The target was an HTH cro/C1-type domain-containing protein, named for its helix-turn-helix fold. Its site combined short strands near the N-terminus, the middle and the C-terminal end of the chain with neighbouring helices and loops.

Target sequence: MAIIINLDVMMAKRKMGLTELAKEVDITLANLSILKNNKAKAVRLSTLEAVCKALQCQPGDLLEYVEEENGEENA

The starting design was a 91-residue minibinder: SSALLRALRRRRERRELREYIREARRNKVSIIVGVAGGEEESSSSASNDDVITKGALSGAEAKMARLLFRRFMRRMRRARRELKAAVAALQ

Structure prediction before any mutation:
Amino acid sequence: MAIIINLDVMMAKRKMGLTELAKEVDITLANLSILKNNKAKAVRLSTLEAVCKALQCQPGDLLEYVEEENGEENA
Amino acid sequence: SSALLRALRRRRERRELREYIREARRNKVSIIVGVAGGEEESSSSASNDDVITKGALSGAEAKMARLLFRRFMRRMRRARRELKAAVAALQ
Repeated sequence: MAIIINLDVMMAKRKMGLTELAKEVDITLANLSILKNNKAKAVRLSTLEAVCKALQCQPGDLLEYVEEENGEENA
Repeated sequence: SSALLRALRRRRERRELREYIREARRNKVSIIVGVAGGEEESSSSASNDDVITKGALSGAEAKMARLLFRRFMRRMRRARRELKAAVAALQ
């Protein structure tokens, strides 16, 4: 796994639940859950952009590079 | 100094991600998020409506998407290696 779609942080900042986000983006709750649980193999740009619009953020705020080194930061 | 290095790493990672997204948009391919080569798609897309990918990637789309993803990964690993070396030099 190399890139995580980190929805939890931005959803918490916007106080938006999964059901509400799925409605806002107009995708099924199941598909959004796949994104949230890092089970997607790839993501369409249109879907990523719709999520960013709903959460009022940019793709760089959601996508995060994580190496298999457990992403630890010196501690 | 740990906070400063974290900020520099994040800024660099955002820049590389933005370039990756821009290249994917230009080539009209999906963003790959996995490292496992991406050829593990099963026979039928009916079993999982991977709407995020709109089913299996075509051979040509898959090849381009993997090329861009591998380039991005190479650049990301290089950037991290450089930052790790800079940290070591400060200690």

All structures were computed rather than measured, as was every judgement of whether binding rose, fell or stayed level. Each trial made one substitution in the template, meaning the best design up to that point. Residues belong to the binder unless labelled as the target's.

Trial 1 made Ile31→Arg in the binder's strand, where isoleucine lay against target Leu45 and shared a backbone hydrogen bond with target Val43. With Ile31→Arg in place, the binder was predicted to underperform the template by a wide margin. The variant could not be placed reliably on the target. A long, charged side chain was probably a poor partner for the nonpolar leucine.

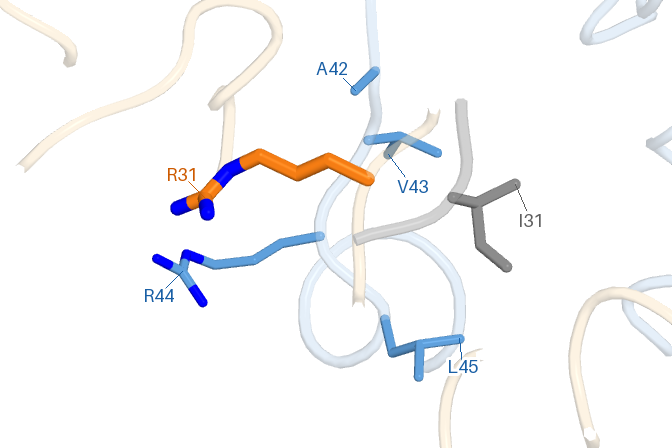
Ile31→Arg overlaid on the earlier pose, with the old side chain in gray, the new one in orange, and target Ala42, Val43, Arg44 and Leu45 in blue. Only one of the repeated predictions is pictured each time, with dashes for its possible hydrogen bonds; only those that persist from model to model count as bonds in the text.

Trial 2 put the opposite charge at the same spot beside target Val43 and Leu45, with Ile31→Glu. With this substitution in place, the modelled binder appeared to fall far short of the template. Again no dependable pose emerged. Since both charges fared badly, the likely problem was the loss of a hydrophobic, strand-favoring residue, and Ile31 stayed.

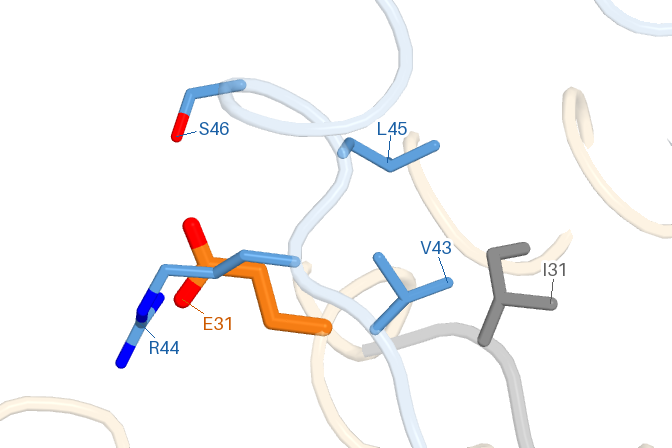
Ile31→Glu overlaid on the earlier pose, beside target Val43, Arg44, Leu45 and Ser46.

Trial 3 made Leu17→Asp in the first helix, where leucine rested on target Leu63. Against the target, Leu17→Asp made for a far worse binder in the prediction. Its position on the target was uncertain. Aspartate is costly to shield from water and is a weak helix former, and either property could have undermined this nonpolar contact.

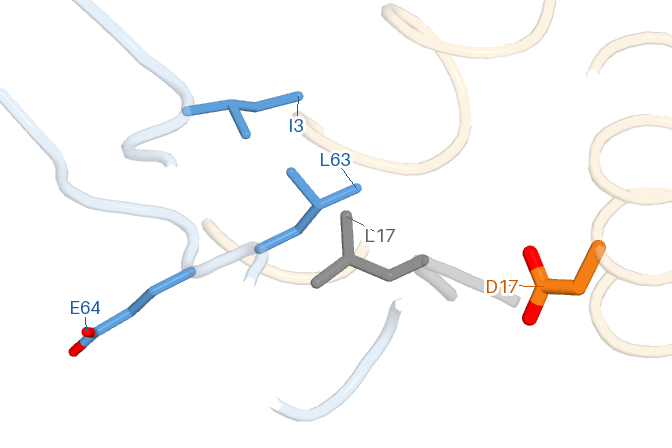
Leu17→Asp overlaid on the earlier pose, near target Ile3, Leu63 and Glu64.

Trial 4 made Val33→Glu in the strand, where valine lay against target Ile3 and Lys41 and formed backbone hydrogen bonds with them. The takeaway for Val33→Glu was that predicted binding deteriorated sharply. There was no trustworthy pose from which to read new contacts. A carboxylate near target Ile3 plausibly disturbed both hydrophobic packing and the pairing of the backbones.

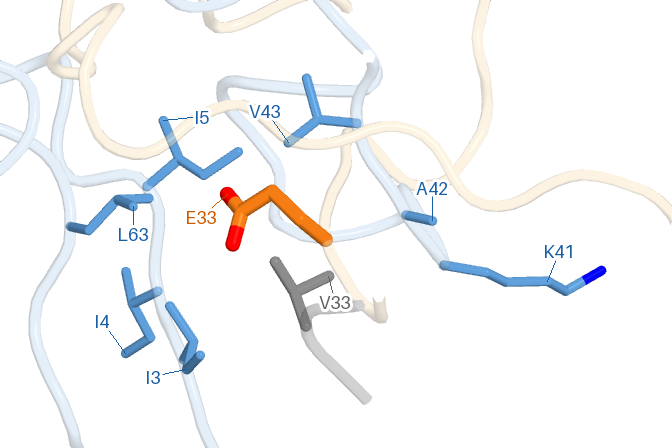
Val33→Glu overlaid on the earlier pose, among target Ile3, Ile5, Lys41, Val43 and Leu63.

Trial 5 made Gly34→Leu in the loop just past the strand, where glycine only grazed target Lys41. With Gly34→Leu in place, the binder was predicted to outperform the template by far, and it became the new template. Leu34 nestled among target Ile3, Ile5, Ala40, Lys41, Ala42 and Val43, with backbone hydrogen bonds to target Ile3 and Lys41. It probably filled a largely hydrophobic pocket that glycine, lacking a side chain, could not.

The surrounding interface shifted too. The backbone bonds from Ile31 to target Val43 and from Val33 to target Ile3 disappeared, and Arg25 left target Leu45. Meanwhile Glu13 reached target Glu64 and Tyr65, and Leu17 reached target Ile3.

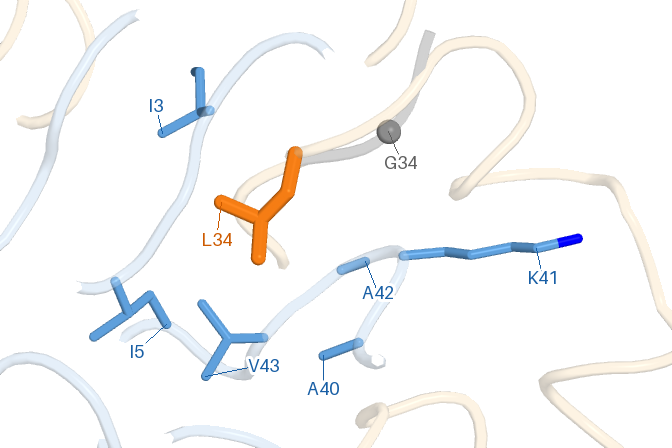
Gly34→Leu with the old binder overlaid on the new pose, among target Ile3, Ile5 and Ala40 through Val43.

Trial 6 made Val35→Gly at the next loop position, where valine touched target Met1 and Lys41 and bonded to the backbone of the latter. With Val35→Gly in place, the binder appeared to match the template in computed binding, and the template was kept. Glycine gave up the packing but retained the backbone bond, while new hydrogen bonds joined Ser30 to target Arg44 and Leu34 to target Ala2. Either the valine side chain contributed little, or these additions offset its loss.

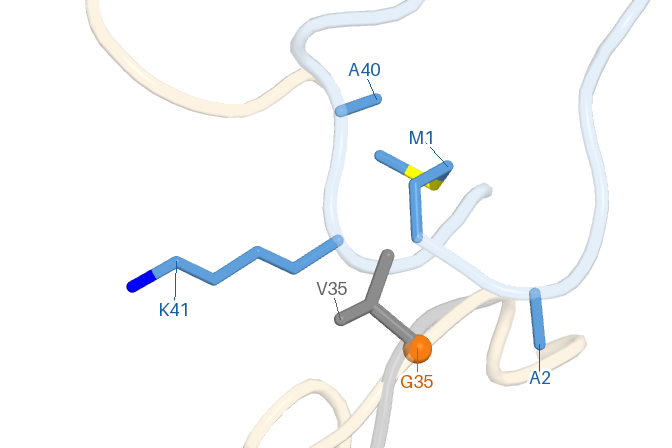
Val35→Gly beside target Met1, Ala2, Ala40 and Lys41.

Trial 7 made Glu13→Phe in the first helix, where glutamate lay against target Glu64 and Tyr65 and hydrogen-bonded to the tyrosine's backbone. Against the target, Glu13→Phe made for a better predicted binder, and it was carried forward. Phe13 covered target Leu63, Glu64 and Tyr65. Elsewhere, Leu17 met target Pro59, Ile31 met target Val43 and Ser30 bonded to target Arg44, while Leu17, Tyr20 and Phe69 lost touch with target Ile3. The ring likely helped by burying more nonpolar surface, and removing a negative charge beside target Glu64 may also have contributed.

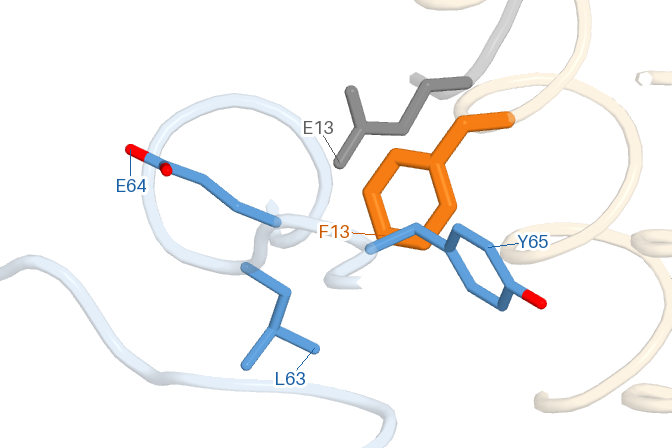
Glu13→Phe beside target Leu63, Glu64 and Tyr65.

Trial 8 made Met76→Leu in the second helix, where methionine leaned on target Tyr65. The takeaway for Met76→Leu was that modelled binding held steady, so methionine stayed. Leucine met the same tyrosine. Phe13 and Met73 picked up target Ile3, while Phe69 and Met73 lost target Ala2 and Ile31 lost target Val43. Either hydrophobic side chain seemed adequate against the aromatic ring.

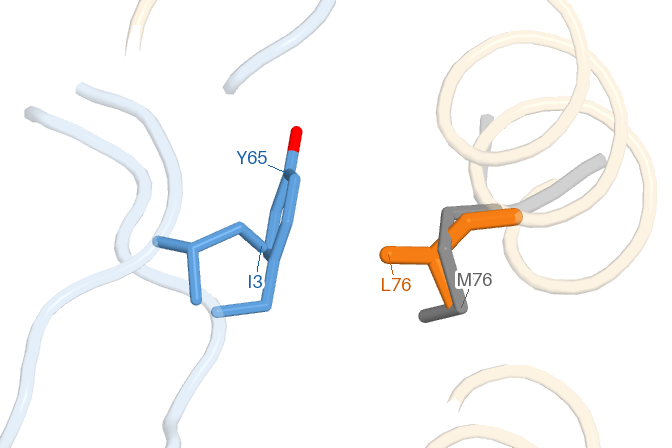
Met76→Leu with target Ile3 and Tyr65.

Trial 9 made Arg77→Thr one residue further along, where arginine only brushed target Tyr65. With Arg77→Thr in place, the binder was expected to match the template, which remained unchanged. Threonine was just as marginal to the tyrosine, and the bond from Ser30 to target Arg44 was lost. The position was probably too peripheral for this change of size and charge to matter.

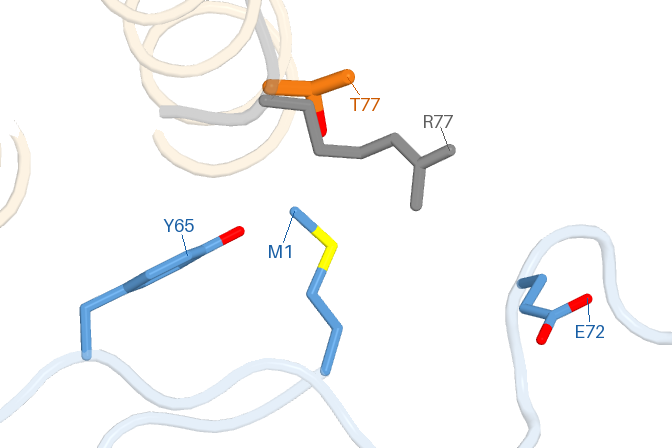
Arg77→Thr with target Met1, Tyr65 and Glu72.

Trial 10 made Val51→Glu in a loop, where valine contacted target Asn31 and Leu35. With Val51→Glu in place, the modelled binder appeared to equal the template and did not replace it. Glutamate instead lay against target Ile27 and made a hydrogen bond through its backbone to target Thr47, while Leu34 lost target Ala40. The loop may have accommodated the charge by settling in a different place.

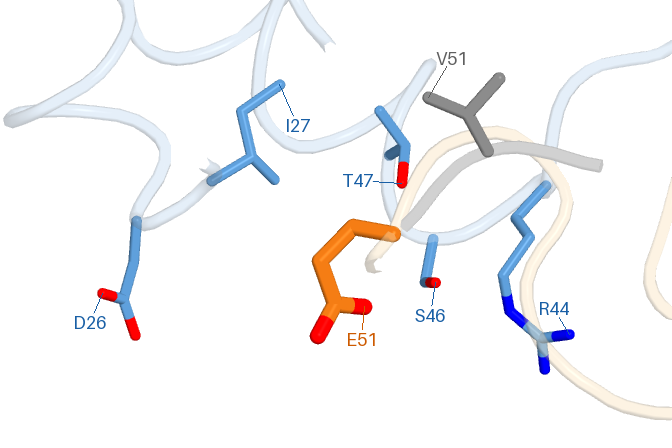
Val51→Glu with the old binder overlaid on the new pose, near target Asp26, Ile27, Arg44, Ser46 and Thr47.

Trial 11 made Val35→Ile, enlarging the side chain that touched target Met1 and Lys41. Against the target, Val35→Ile made for an essentially unchanged binder in the prediction, and valine was retained. Isoleucine kept the same packing and backbone bond, and Ile31 added a contact with target Ala42. The extra carbon evidently found little more to bury.

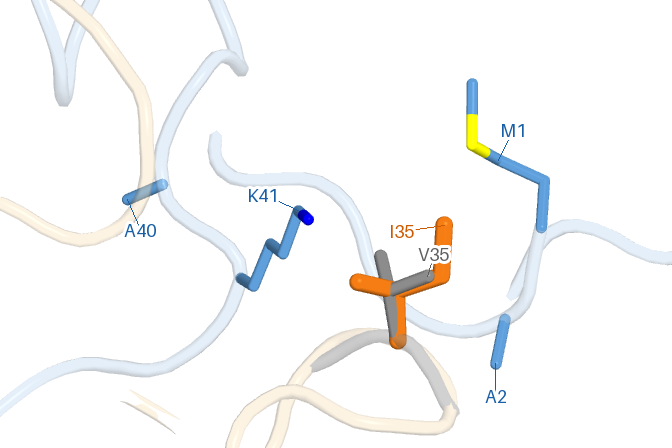
Val35→Ile beside target Met1, Ala2, Ala40 and Lys41.

Trial 12 made Leu34→Gln, replacing the residue seated among target Ile3, Ile5 and Ala40 through Val43. The takeaway for Leu34→Gln was that predicted binding deteriorated, so leucine stayed. Glutamine kept its packing and backbone bond with target Lys41 but left the other partners, touching target Met1 and bonding to the backbone of target Asn38.

Ser30 lost its bonds to target Arg44 and Leu45, while the starting design's backbone bonds from Ile31 to target Val43 and from Val33 to target Ile3 returned. Glycine and glutamine thus shared a pairing that leucine altered. This suggested that occupying the pocket took hydrophobic character as well as size.

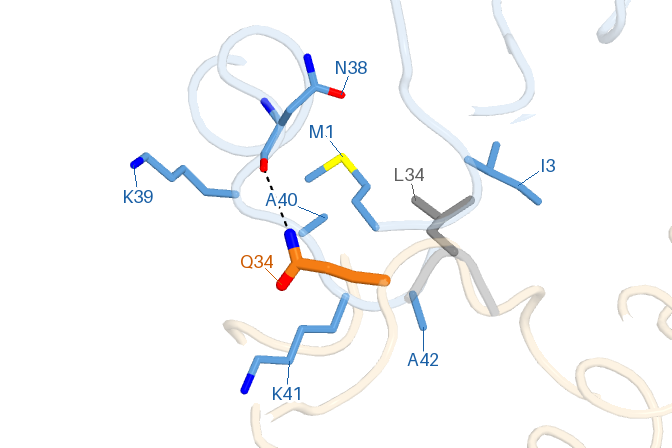
Leu34→Gln among target Met1, Ile3 and Asn38 through Ala42.

Trial 13 made Ile21→Leu in the first helix, where isoleucine sat against target Leu45 and Pro59. With Ile21→Leu in place, the binder matched the template in computed binding, and the substitution was set aside. Leucine kept target Pro59 and traded target Leu45 for target Leu48. One nonpolar contact apparently stood in for the other.

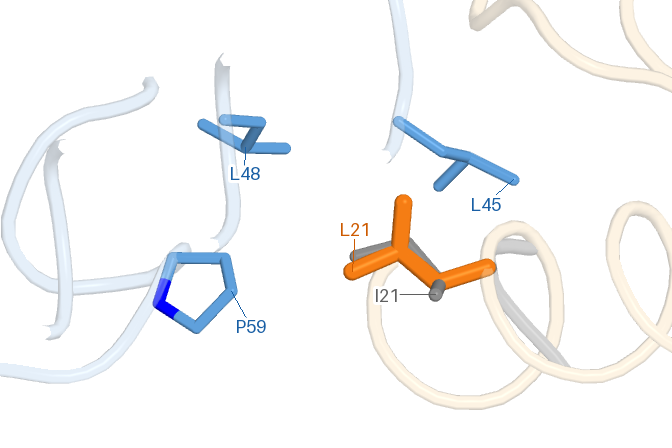
Ile21→Leu beside target Leu45, Leu48 and Pro59.

Trial 14 made Glu41→Asp at a binder loop position with no persistent contact with the target. With Glu41→Asp in place, the modelled binder appeared level with the template, which was kept. Aspartate found no lasting partner either. Shortening an unengaged side chain while preserving its charge presumably changed little at the interface.

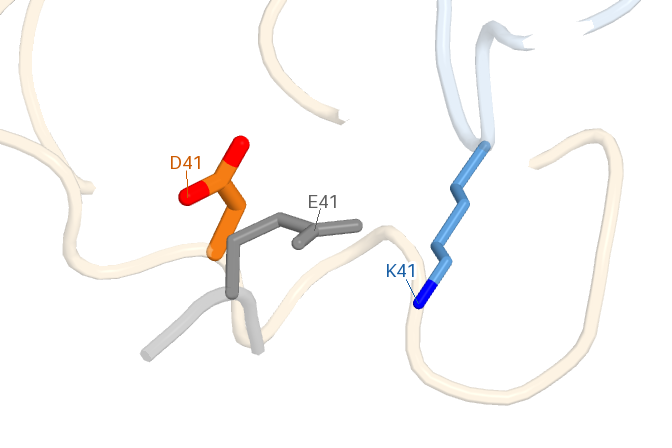
The binder's Glu41→Asp with target Lys41.

Trial 15 made Val35→Glu, placing a charge where valine met target Met1 and Lys41. Against the target, Val35→Glu made for a binder of about the same predicted strength, and it was not adopted. Glutamate preserved those contacts and the backbone bond, though Leu34 lost target Ala40. No salt bridge to the lysine appeared. Since glycine, isoleucine and glutamate were all tolerated, this position probably worked mainly through its backbone.

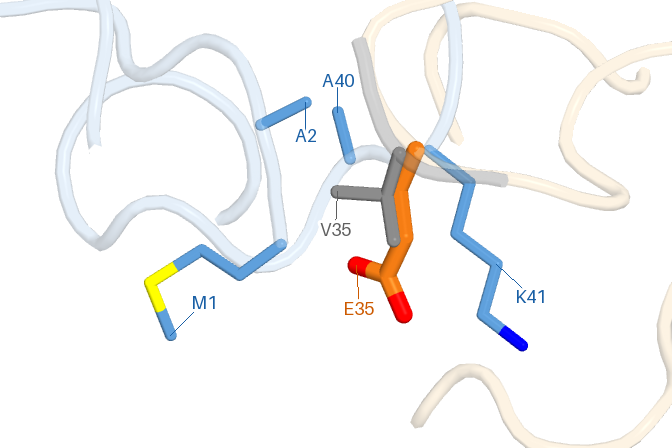
Val35→Glu beside target Met1, Ala2, Ala40 and Lys41.

Trial 16 made Asp49→Glu in a binder loop, where aspartate had only glancing contact with target Arg44. The takeaway for Asp49→Glu was that computed binding held steady, leaving the template as it was. Glutamate also just skimmed the arginine, so the added reach seemingly did not produce a useful charge pair.

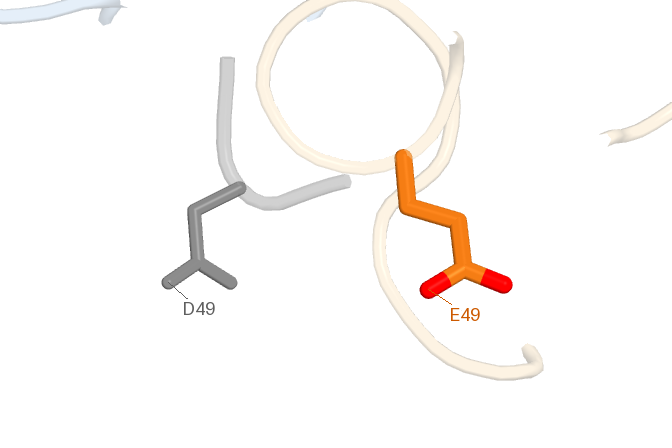
Asp49→Glu with the old binder overlaid on the new pose and no target residue near enough to draw.

Trial 17 made Asp49→Tyr, putting an aromatic ring at the same position on the fringe of target Arg44. With Asp49→Tyr in place, the binder was predicted to match the template, and aspartate stayed. Tyrosine made no consistent contact. Tyr20 gained target Ile3 and Ile32 gained target Val43, while target Ala2 exchanged the binder's Phe69 and Met73 for its Val35. None of the side chains tried at position 49 seemed to engage the target enough to matter.

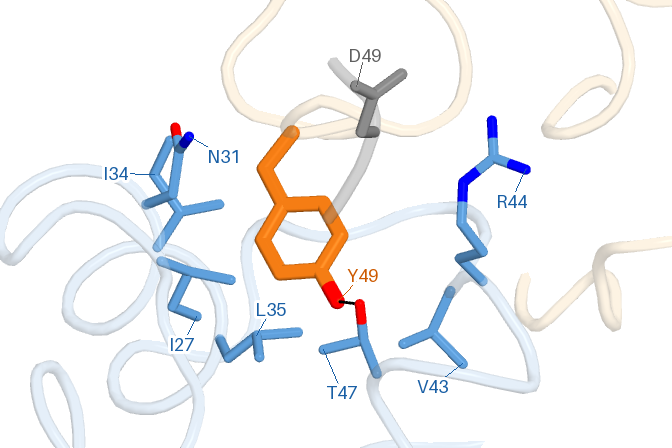
Asp49→Tyr with the old binder overlaid on the new pose, showing target Ile27, Asn31, Ile34, Leu35, Val43, Arg44 and Thr47.

Trial 18 made Asn48→Tyr in the same loop, where asparagine hydrogen-bonded to target Asn31. With Asn48→Tyr in place, the binder appeared to match the template in the prediction, and the substitution was not kept. Tyrosine lost that bond and rested on target Ala42, which Ile31 also reached, and Val51 gained target Ile34. The added packing may have balanced the missing hydrogen bond.

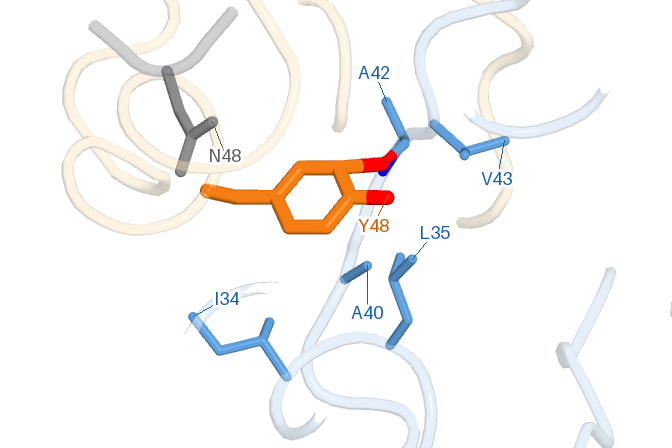
Asn48→Tyr with the old binder overlaid on the new pose, near target Ile34, Leu35, Ala40, Ala42 and Val43.

The best design overall carried Gly34→Leu and Glu13→Phe. It was predicted to bind far better than the starting design, and its interface was modelled with confidence.

Final sequence: SSALLRALRRRRFRRELREYIREARRNKVSIIVLVAGGEEESSSSASNDDVITKGALSGAEAKMARLLFRRFMRRMRRARRELKAAVAALQ

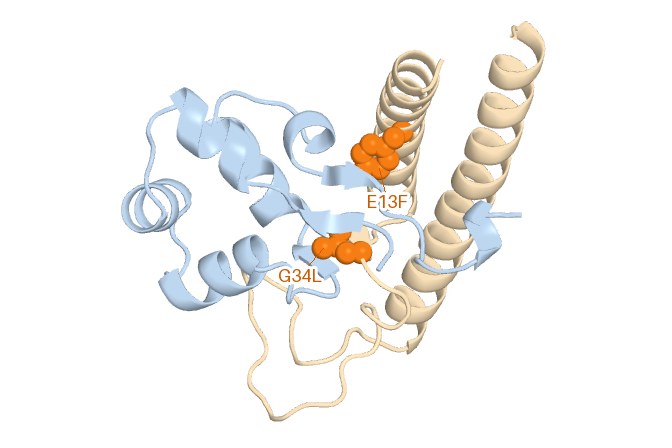
The whole final complex, with the target in pale blue, the binder in pale orange, and the side chains from Glu13→Phe and Gly34→Leu as orange spheres.

The predictions favored a binder that paired its backbone with the target's and placed hydrophobic side chains around that pairing. In the final model, Ser30, Ile32, Leu34 and Val35 supplied the backbone bonds along target Ile3, Lys41, Val43 and Leu45. The largest gain came from leucine at position 34, against target Ile3, Ile5 and Val43. On the first helix, the predictions favored an aromatic ring at 13 over target Leu63 through Tyr65 and leucine at 17, and accepted either isoleucine or leucine at 21. Methionine or leucine at 76 served equally against target Tyr65. Arg14, Arg25 and Arg80 formed salt bridges with target Asp61, Glu49 and Glu67, respectively, though their value went untested.

Binder positions 35, 41, 48, 49, 51 and 77 tolerated the substitutions tried but offered no predicted gain. The choices to avoid were glycine or polar glutamine at 34 and, as tested in the starting design, an acidic residue at 17 or 33 or either charge at 31.